The target is chorismate mutase from Nocardiaceae.

Target sequence: MSASIDFAAASFTRTDDADVTAAEHEIDAMHDEIERLDATILAAVERRNEVARTVGLAQAAQGRSASNVREMSALQRFGDLGQEGRTLGMLLLRMGRGRMAH

Starting minibinder: MSAAARKWLGNLDFLVLALPDTDDEDDYRILLELTESIIVRVRAHQAANGDDNSEIVRRFERVADELRRRLQ

This is the structural model for those sequences.
């Protein structure tokens, strides 16, 4: 069995290689930016959890309830992204208030 | 419509839209706490300013009632 016909496209590949390679580099750069954004999001979530826990402990020590006005405002901002944004906002709030059994 | 009422209606829209997003009991508890806190604030604003916020309060109370039913 021969696969030689598939390799006869070498001249075609050379003519378009610069355009394909540029597109591939641009897509790779977009993936790299997504990865940097993901790392930024993770770090922000971890820090948000730390700050939220600290605020919650401080409020409890003062005999105060959670800052529901601020929490509601945050949920509304995430809700601007639609259903997934509402879900994300609720997840962030749950994580910041601490882990729940079950 | 006042700025306060506009904000409360925005809060209400979130709560109504969030109910079908989840069946998680932890979410229901959070949403109920938020709703009850808003009801307290709307009533306090009405008492301090003489506004008639009874329709807004009634809408939040319906959300709270539904959340309580889901938690039972």
């Amino acid at each position: 069995m021969s696969a030689s016909i598939d390799f006869a496209a070498a001249s075609f590949t050379r003519t378009d290689d610069a355009d394909v390679t540029a597109a591939e580099h641009e897509i790779d750069a977009m993936h790299d930016e997504i990865e940097r954004l993901d790392a930024t999001i993770l770090a922000a979530v971890e820090r948000r959890n730390e700050v939220a826990r600290t605020v919650g402990l401080a409020q409890a020590a003062q005999g105060r309830s959670a800052s529901n006005v601020r929490e509601m405002s945050a949920l509304q901002r995430f809700g601007d992204l639609g259903q997934e944004g509402r879900t994300l906002g609720m997840l962030l709030l749950r994580m910041g208030r601490g882990r729940m059994a079950h | 419509m006042s700025a306060a009422a506009r904000k409360w209606l925005g809060n209400l829209d979130f709560l109504v839209l969030a109910l079908p997003d989840t069946d998680d009991e932890d979410d229901y508890r959070i949403l109920l706490e938020l709703t009850e806190s808003i009801i307290v604030r709307v009533r306090a604003h009405q008492a301090a300013n003489g506004d008639d916020n009874s329709e807004i309060v009634r809408r939040f109370e319906r959300v709270a009632d539904e959340l309580r039913r889901r938690l039972q």

Every structure and every effect on binding described here comes from computation, and none has been measured.

The first mutant, I38K, is a predicted loss for binding. In the starting design, which is our initial baseline, I38 on the binder's second helix rests against the target's M72. With lysine there, the complex cannot be modelled reliably, so there are no new contacts to compare. A charged amine is probably a poor partner for a greasy methionine. I38 stays.

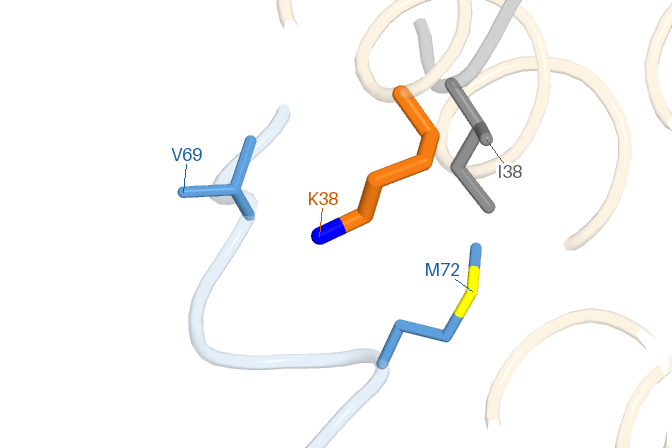
I38K near the target's V69 and M72, with the old side chain in gray, the new one in orange and target residues in blue. In every panel, a dashed line is a polar contact in that particular model; the text counts only contacts that most of the models share.

Once F14H+R41I is introduced, the predicted interaction between binder and target weakens. F14, on the binder's first helix, lies against the target's M72, L75, Q76 and R86, whereas the smaller, more polar histidine keeps only R86. On the second helix, I41 just grazes the target's V69, which R41 used to lean on. The binder also shifts, making some new contacts but losing the backbone hydrogen bond from its G10 to the target's Q76. I suspect the histidine, though this mutant cannot separate the replacements, and neither is kept.

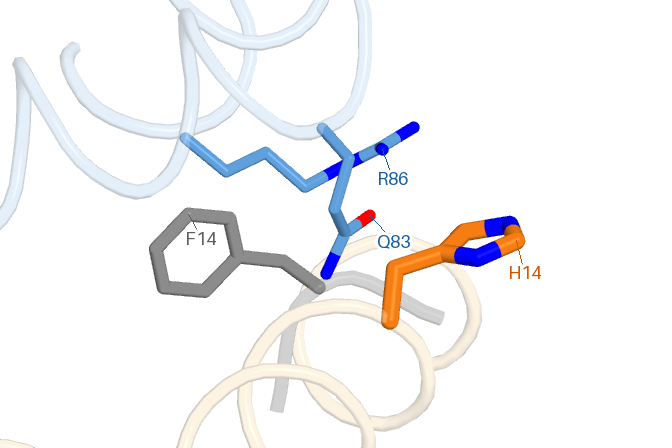
F14H with the target's Q83 and R86, the old binder superimposed on the new pose.

Should D27I be made, recognition of the target is expected to deteriorate. D27, early in the binder's second helix, touches the target's M90 and forms a salt bridge with its R94. Isoleucine keeps the methionine contact but has no charge to offer the arginine. A new hydrogen bond between the binder's D21 and the target's Q83 apparently does not compensate, so D27 remains.

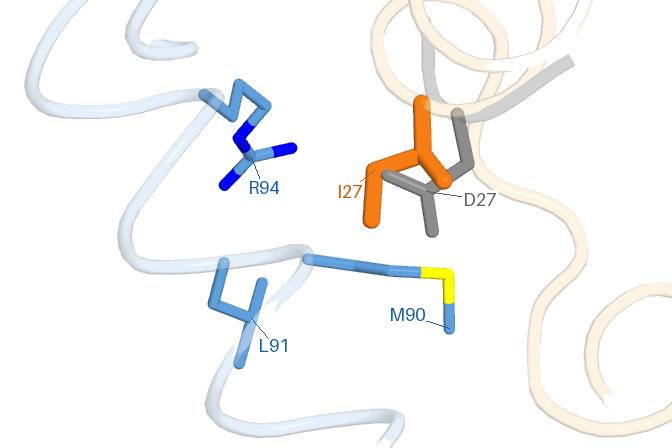
D27I beside the target's M90, L91 and R94.

The modelled interaction between the target and the F14W mutant is essentially unaffected. Tryptophan keeps the phenylalanine's contacts, reaches the target's M90 and hydrogen-bonds to the backbone of its L75. The site evidently has room for a larger aromatic ring, but the extra contacts bring no clear benefit, and the baseline keeps F14.

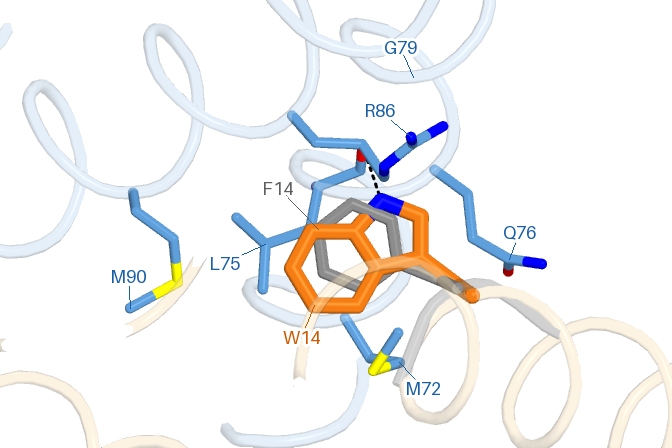
F14W among the target's M72, L75, Q76, R86 and M90.

Relative to the baseline, D24Q lowers predicted affinity for the target. D24 sits in the loop between the binder's first two helices and, like D27, forms a salt bridge with the target's R94. Neutral glutamine hardly reaches that arginine. Together with D27I, this suggests that R94 is best met by several acidic side chains. D24 is retained.

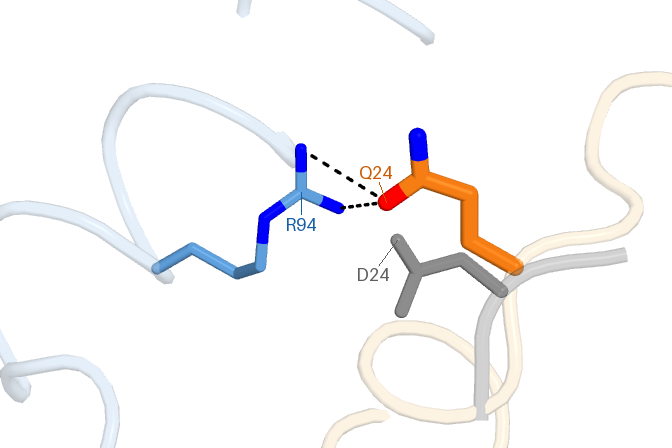
D24Q next to the target's R94.

I30Q is a large predicted loss for binding. I30, on the binder's second helix, nestles among the target's M90, L93, R94 and R97, and the glutamine mutant yields no trustworthy model of the complex. Arginines have long hydrocarbon stems, so this site is probably more hydrophobic than its charges suggest, and burying an amide there would be costly. The isoleucine stays.

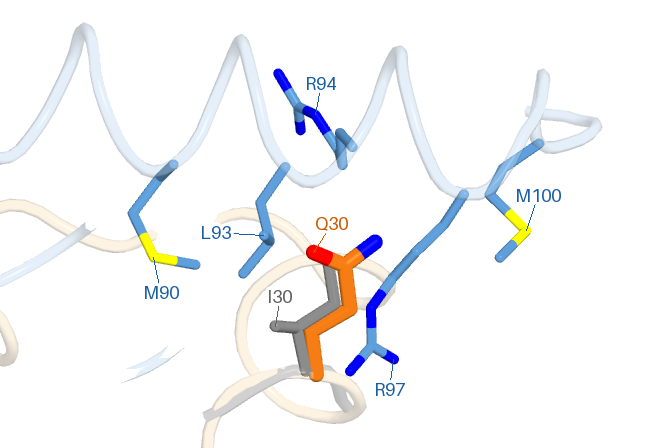
I30Q superimposed on the earlier design's pose, with the target's M90, L93, R94 and R97.

Once D21E+E33D is introduced, the computed interaction strengthens. Position 21, on the binder's first helix, still touches the target's Q83 and forms a salt bridge with R86. Position 33, on the second helix, still hydrogen-bonds to the target's N68 and pairs with R97. One acid gets longer and the other shorter, which may improve the geometry, but the contacts do not explain the gain or say which replacement provides it. Both go into the new baseline.

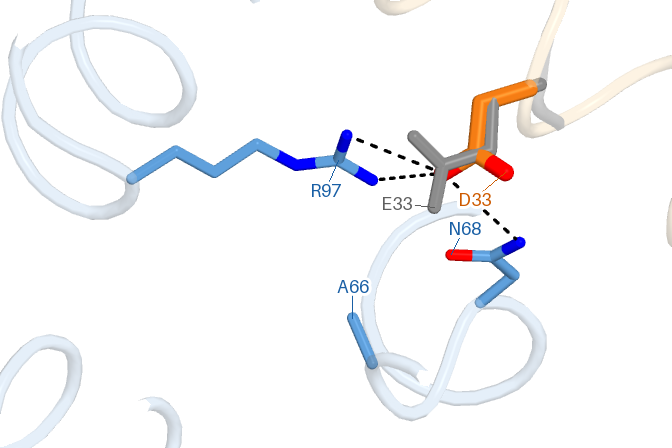
E33D with the target's A66, N68 and R97.

Should I30F be made, predicted recognition of the target will deteriorate. Phenylalanine keeps the isoleucine's partners and adds the target's L75, while the binder's D26 gains a salt bridge to R94. However, the binder's F14 and D27 lose contact with the target's M90, and the hydrogen bond from G10 to the target's Q76 disappears. My reading is that the ring is bulky enough to disturb its neighbours, so being hydrophobic is not sufficient here. I30 stays again.

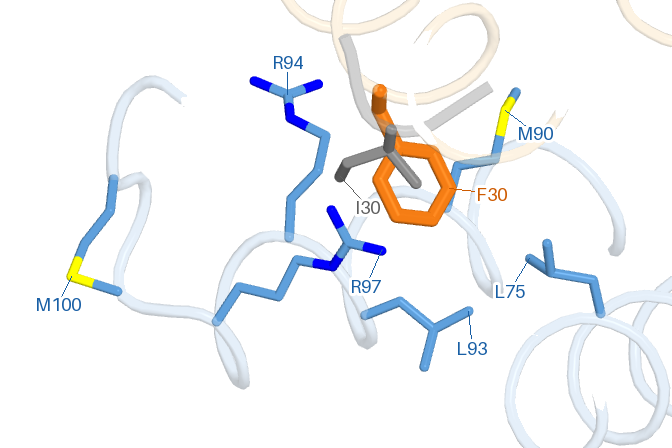
I30F among the target's L75, M90, L93, R94 and R97.

The predicted interaction between the target and the R41Q mutant is about the same as before. Glutamine only brushes the target's V69, where arginine made fuller contact. Elsewhere, the binder's D26 reaches the target's R99, and D33 loses a hydrogen bond to N68. The positive charge at position 41 seems dispensable, but with nothing gained the baseline is unchanged.

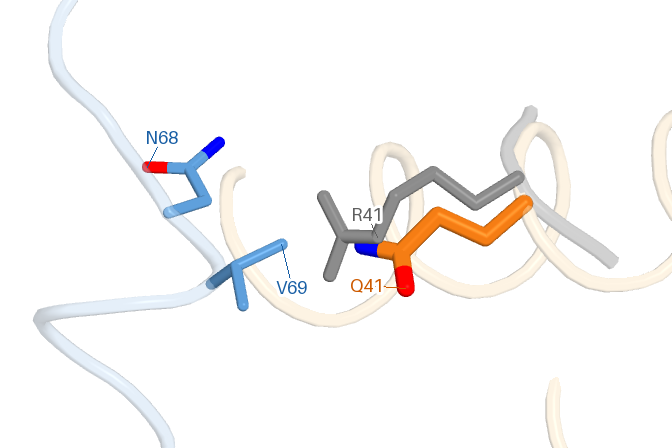
R41Q near the target's N68 and V69.

Compared with the baseline, E21I sharply lowers predicted affinity. Isoleucine still touches the target's Q83 but cannot form the salt bridge to R86, and the binder's G10 loses its hydrogen bond to the target's Q76. Aspartate and glutamate both make that bridge, so the negative charge is probably what matters most at this position. E21 is kept.

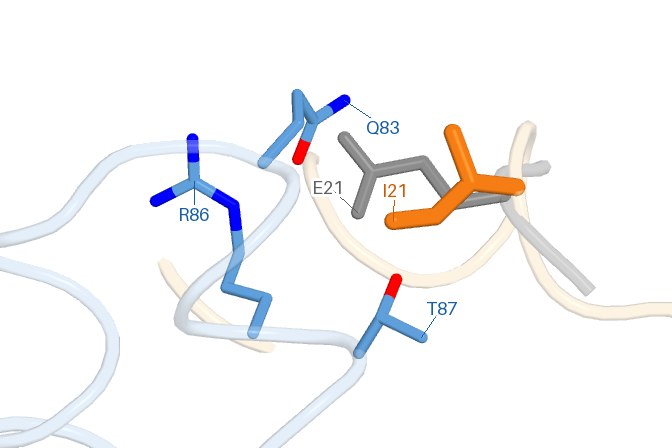
E21I beside the target's Q83, R86 and T87.

N11Q is a predicted gain for binding. Position 11, on the binder's first helix, lies against the target's M72 both before and after. Glutamine's extra methylene may let it settle more comfortably on the methionine, but that is a guess, since no new contact appears. Q11 joins the baseline.

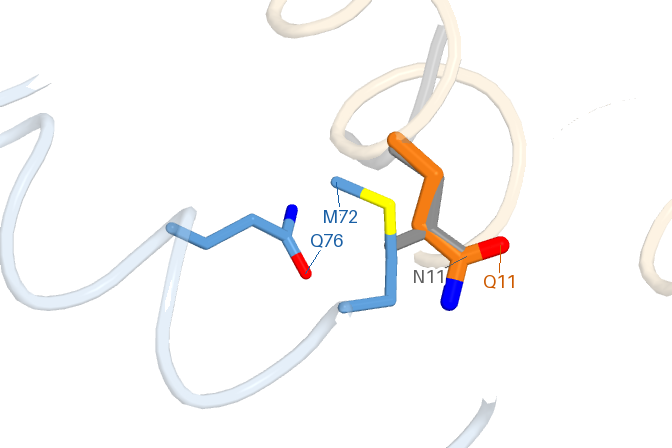
N11Q with the target's M72 and Q76.

Once I38W is introduced, the modelled interaction weakens greatly. Tryptophan gives up the isoleucine's contact with the target's M72 and leans on V69 instead. The binder's L15 picks up M72, but Q11 loses it, and F14 and D26 come away from the target's L75 and R94, respectively. Taken with I38K, this points to a spot that needs a hydrophobic side chain of modest size. The replacement is dropped.

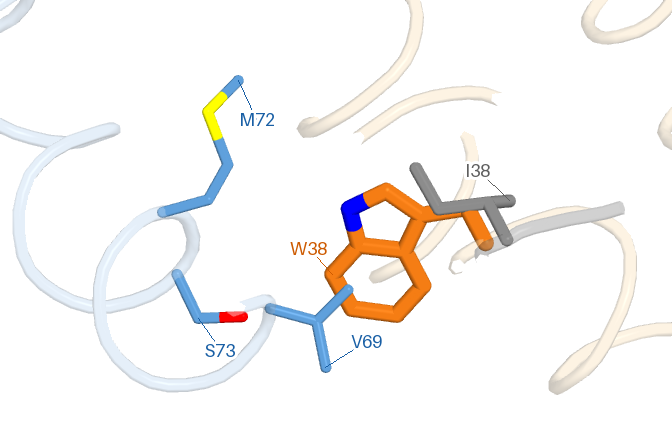
I38W near the target's V69, M72 and S73.

Should F14M+L17I be made, recognition of the target is predicted to deteriorate severely. On the binder's first helix, M14 touches the same target residues as F14, and I17 meets the target's R86 just as L17 does. The binder's L15 even gains contact with the target's M72, so the contacts alone do not account for the drop. A flexible methionine may fill the site less well than a flat ring, or the branched isoleucine may sit poorly in the helix. Neither is carried forward.

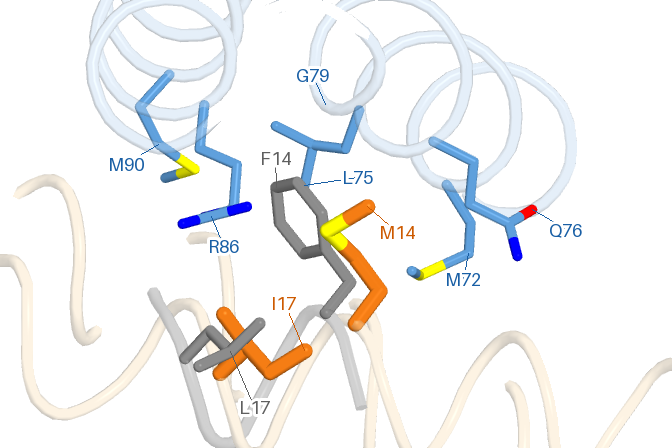
F14M+L17I with the target's M72, L75, Q76, R86 and M90.

The predicted interaction between the target and the G10S+E21S+D24N mutant suffers badly. S10, on the first helix, keeps the backbone hydrogen bond to the target's Q76 and adds another to the same residue. But S21 and N24 are neutral, so the salt bridges to the target's R86 and R94 both vanish. Removing either charge was already unfavorable, which makes these the likely causes, while S10 cannot be judged separately. The baseline stands.

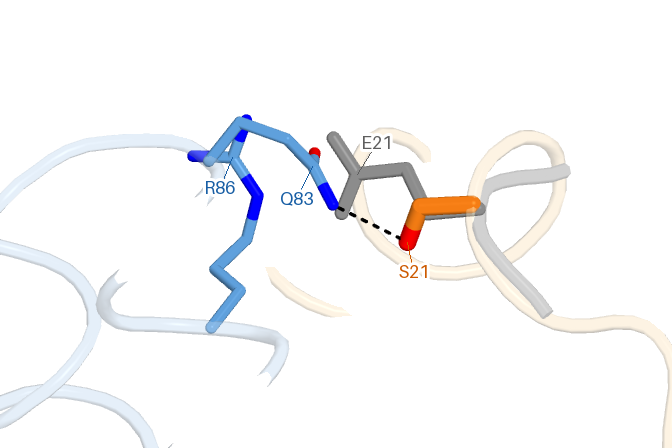
E21S beside the target's Q83 and R86.

Against the baseline, D27Q+L31E+D33N greatly lowers computed affinity. No dependable pose emerges, so we can only reason from what the second helix had before. D27 paired with the target's R94, L31 lay against M90, and D33 bridged to R64 and R97 while hydrogen-bonding to N68. The mutant neutralizes both acids and puts a charge where leucine met methionine. Any of these could contribute, and all are discarded.

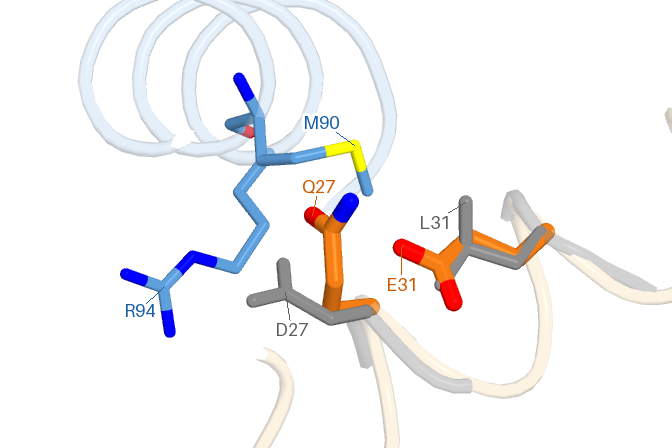
D27Q+L31E superimposed on the earlier design's pose, with the target's M90 and R94.

L31Y+L34I+R41Y is a predicted gain for binding. Along the binder's second helix, Y31 keeps the contact with the target's M90, I34 adds M72 to its contact with N68, and Y41 covers S65 as well as V69. The binder's D26 trades a simple contact with the target's R94 for a salt bridge, and S37 hydrogen-bonds to N68, although D27 fits less closely against R94 and I30 loses L93. Broader coverage by largely nonpolar side chains is a plausible explanation, but no single replacement can take the credit. This mutant becomes the baseline.

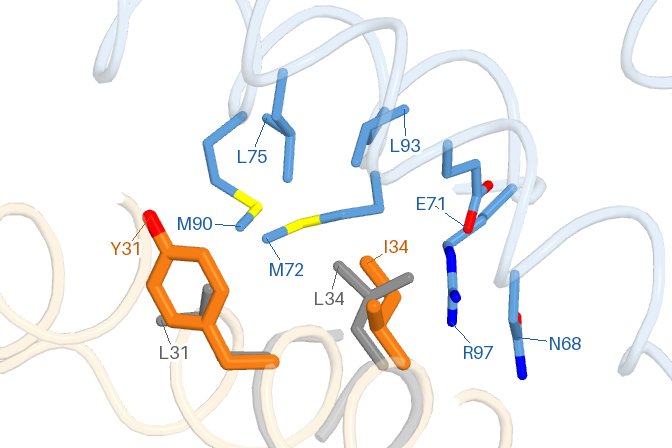
L34I and L31Y with the target's N68, M72, L75 and M90.

Once I30M+S37G is introduced, the predicted interaction weakens substantially. M30 keeps the isoleucine's contacts and reaches the target's L93, but G37 loses the serine's hydrogen bond to the target's N68. The binder's D33 also loses its backbone hydrogen bond to N68, and D26 its bridge to R94, despite new hydrogen bonds from Q11 to the target's V69 and S73. Glycine tends to loosen a helix, though the methionine may share the blame. Neither replacement is kept.

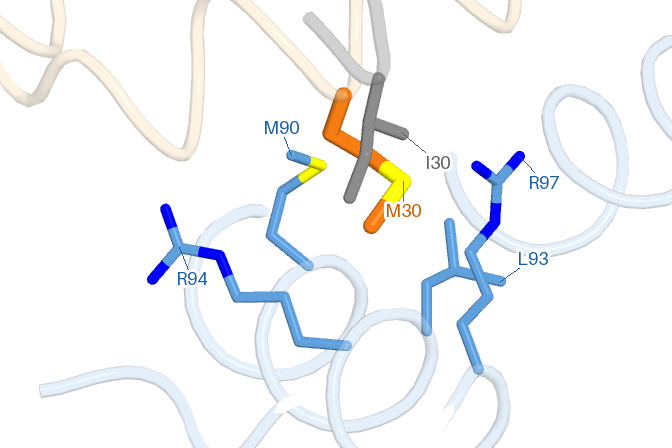
I30M among the target's M90, L93, R94 and R97.

Should F14I be made, recognition of the target is expected to deteriorate sharply. Isoleucine holds on to the target's M72 but no longer reaches L75, Q76 or R86, and a new contact between the binder's I34 and the target's E71 does not make up for that. Since tryptophan was tolerated, while the mutants with histidine or methionine were not, this site seems to prefer a large, nonpolar aromatic ring. F14 stays.

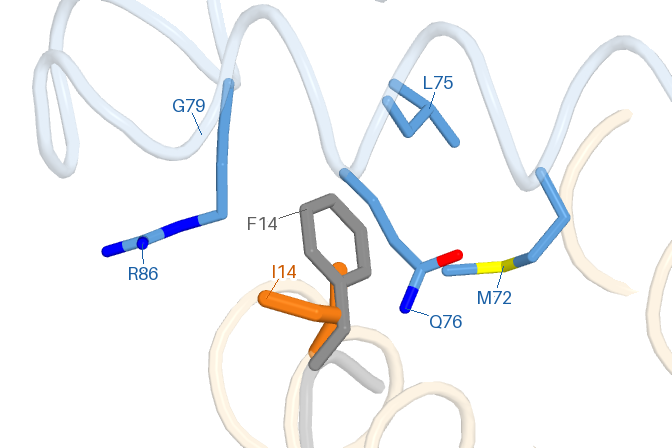
F14I among the target's M72, L75, Q76 and R86.

The modelled interaction between the target and the Q11N+S37P mutant suffers heavily. N11 still touches the target's M72, but it undoes an earlier favorable replacement. P37 contacts the target's N68 without the serine's hydrogen bond, and proline probably distorts the middle of the second helix. That would fit with the binder's I38 losing the target's M72 and Y41 losing S65. Both replacements are rejected.

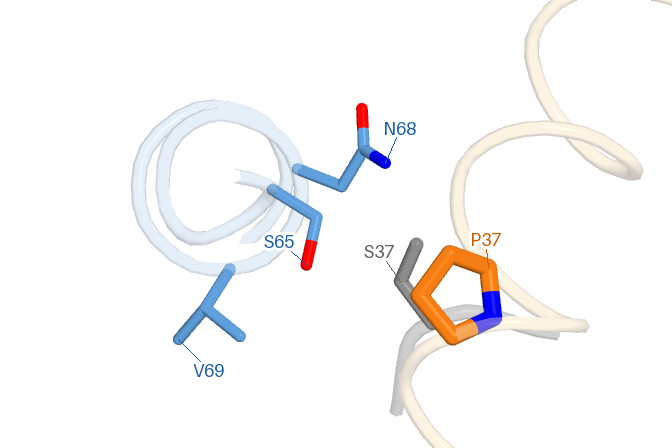
S37P near the target's S65, N68 and V69.

The best design overall is therefore the starting binder with N11Q+D21E+L31Y+E33D+L34I+R41Y. It is predicted to bind far better than the start, and its interface is modelled with confidence.

Final sequence: MSAAARKWLGQLDFLVLALPETDDEDDYRIYLDITESIIVYVRAHQAANGDDNSEIVRRFERVADELRRRLQ

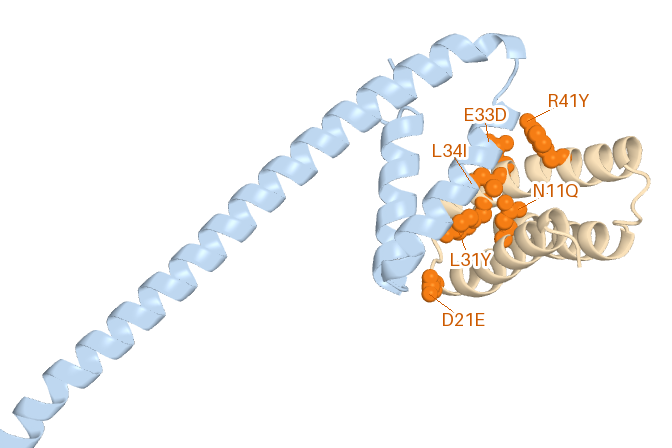
The final complex, with the target in pale blue, the binder in pale orange and the side chains that differ from the start as orange spheres.

For this target, the predictions favor a closely fitted hydrophobic center. That means phenylalanine or tryptophan at binder position 14, facing the target's M72, L75, Q76 and R86, with isoleucine at 30 by M90 and isoleucine at 38 on M72. Glutamine is preferred to asparagine at 11, also on M72, and Y31, I34 and Y41 are favored as a set.

Around that center, the predictions favor acids opposite the target's arginines: binder E21 for R86, D24 and D27 for R94, and D33 for R97. The binder's D33 and S37 also supply hydrogen bonds to the target's N68. Avoid neutralizing those acids, putting polar or bulky side chains at 30 or 38, or giving up the large ring at 14. Glycine and proline at 37 look risky too, although each was tried only alongside another replacement.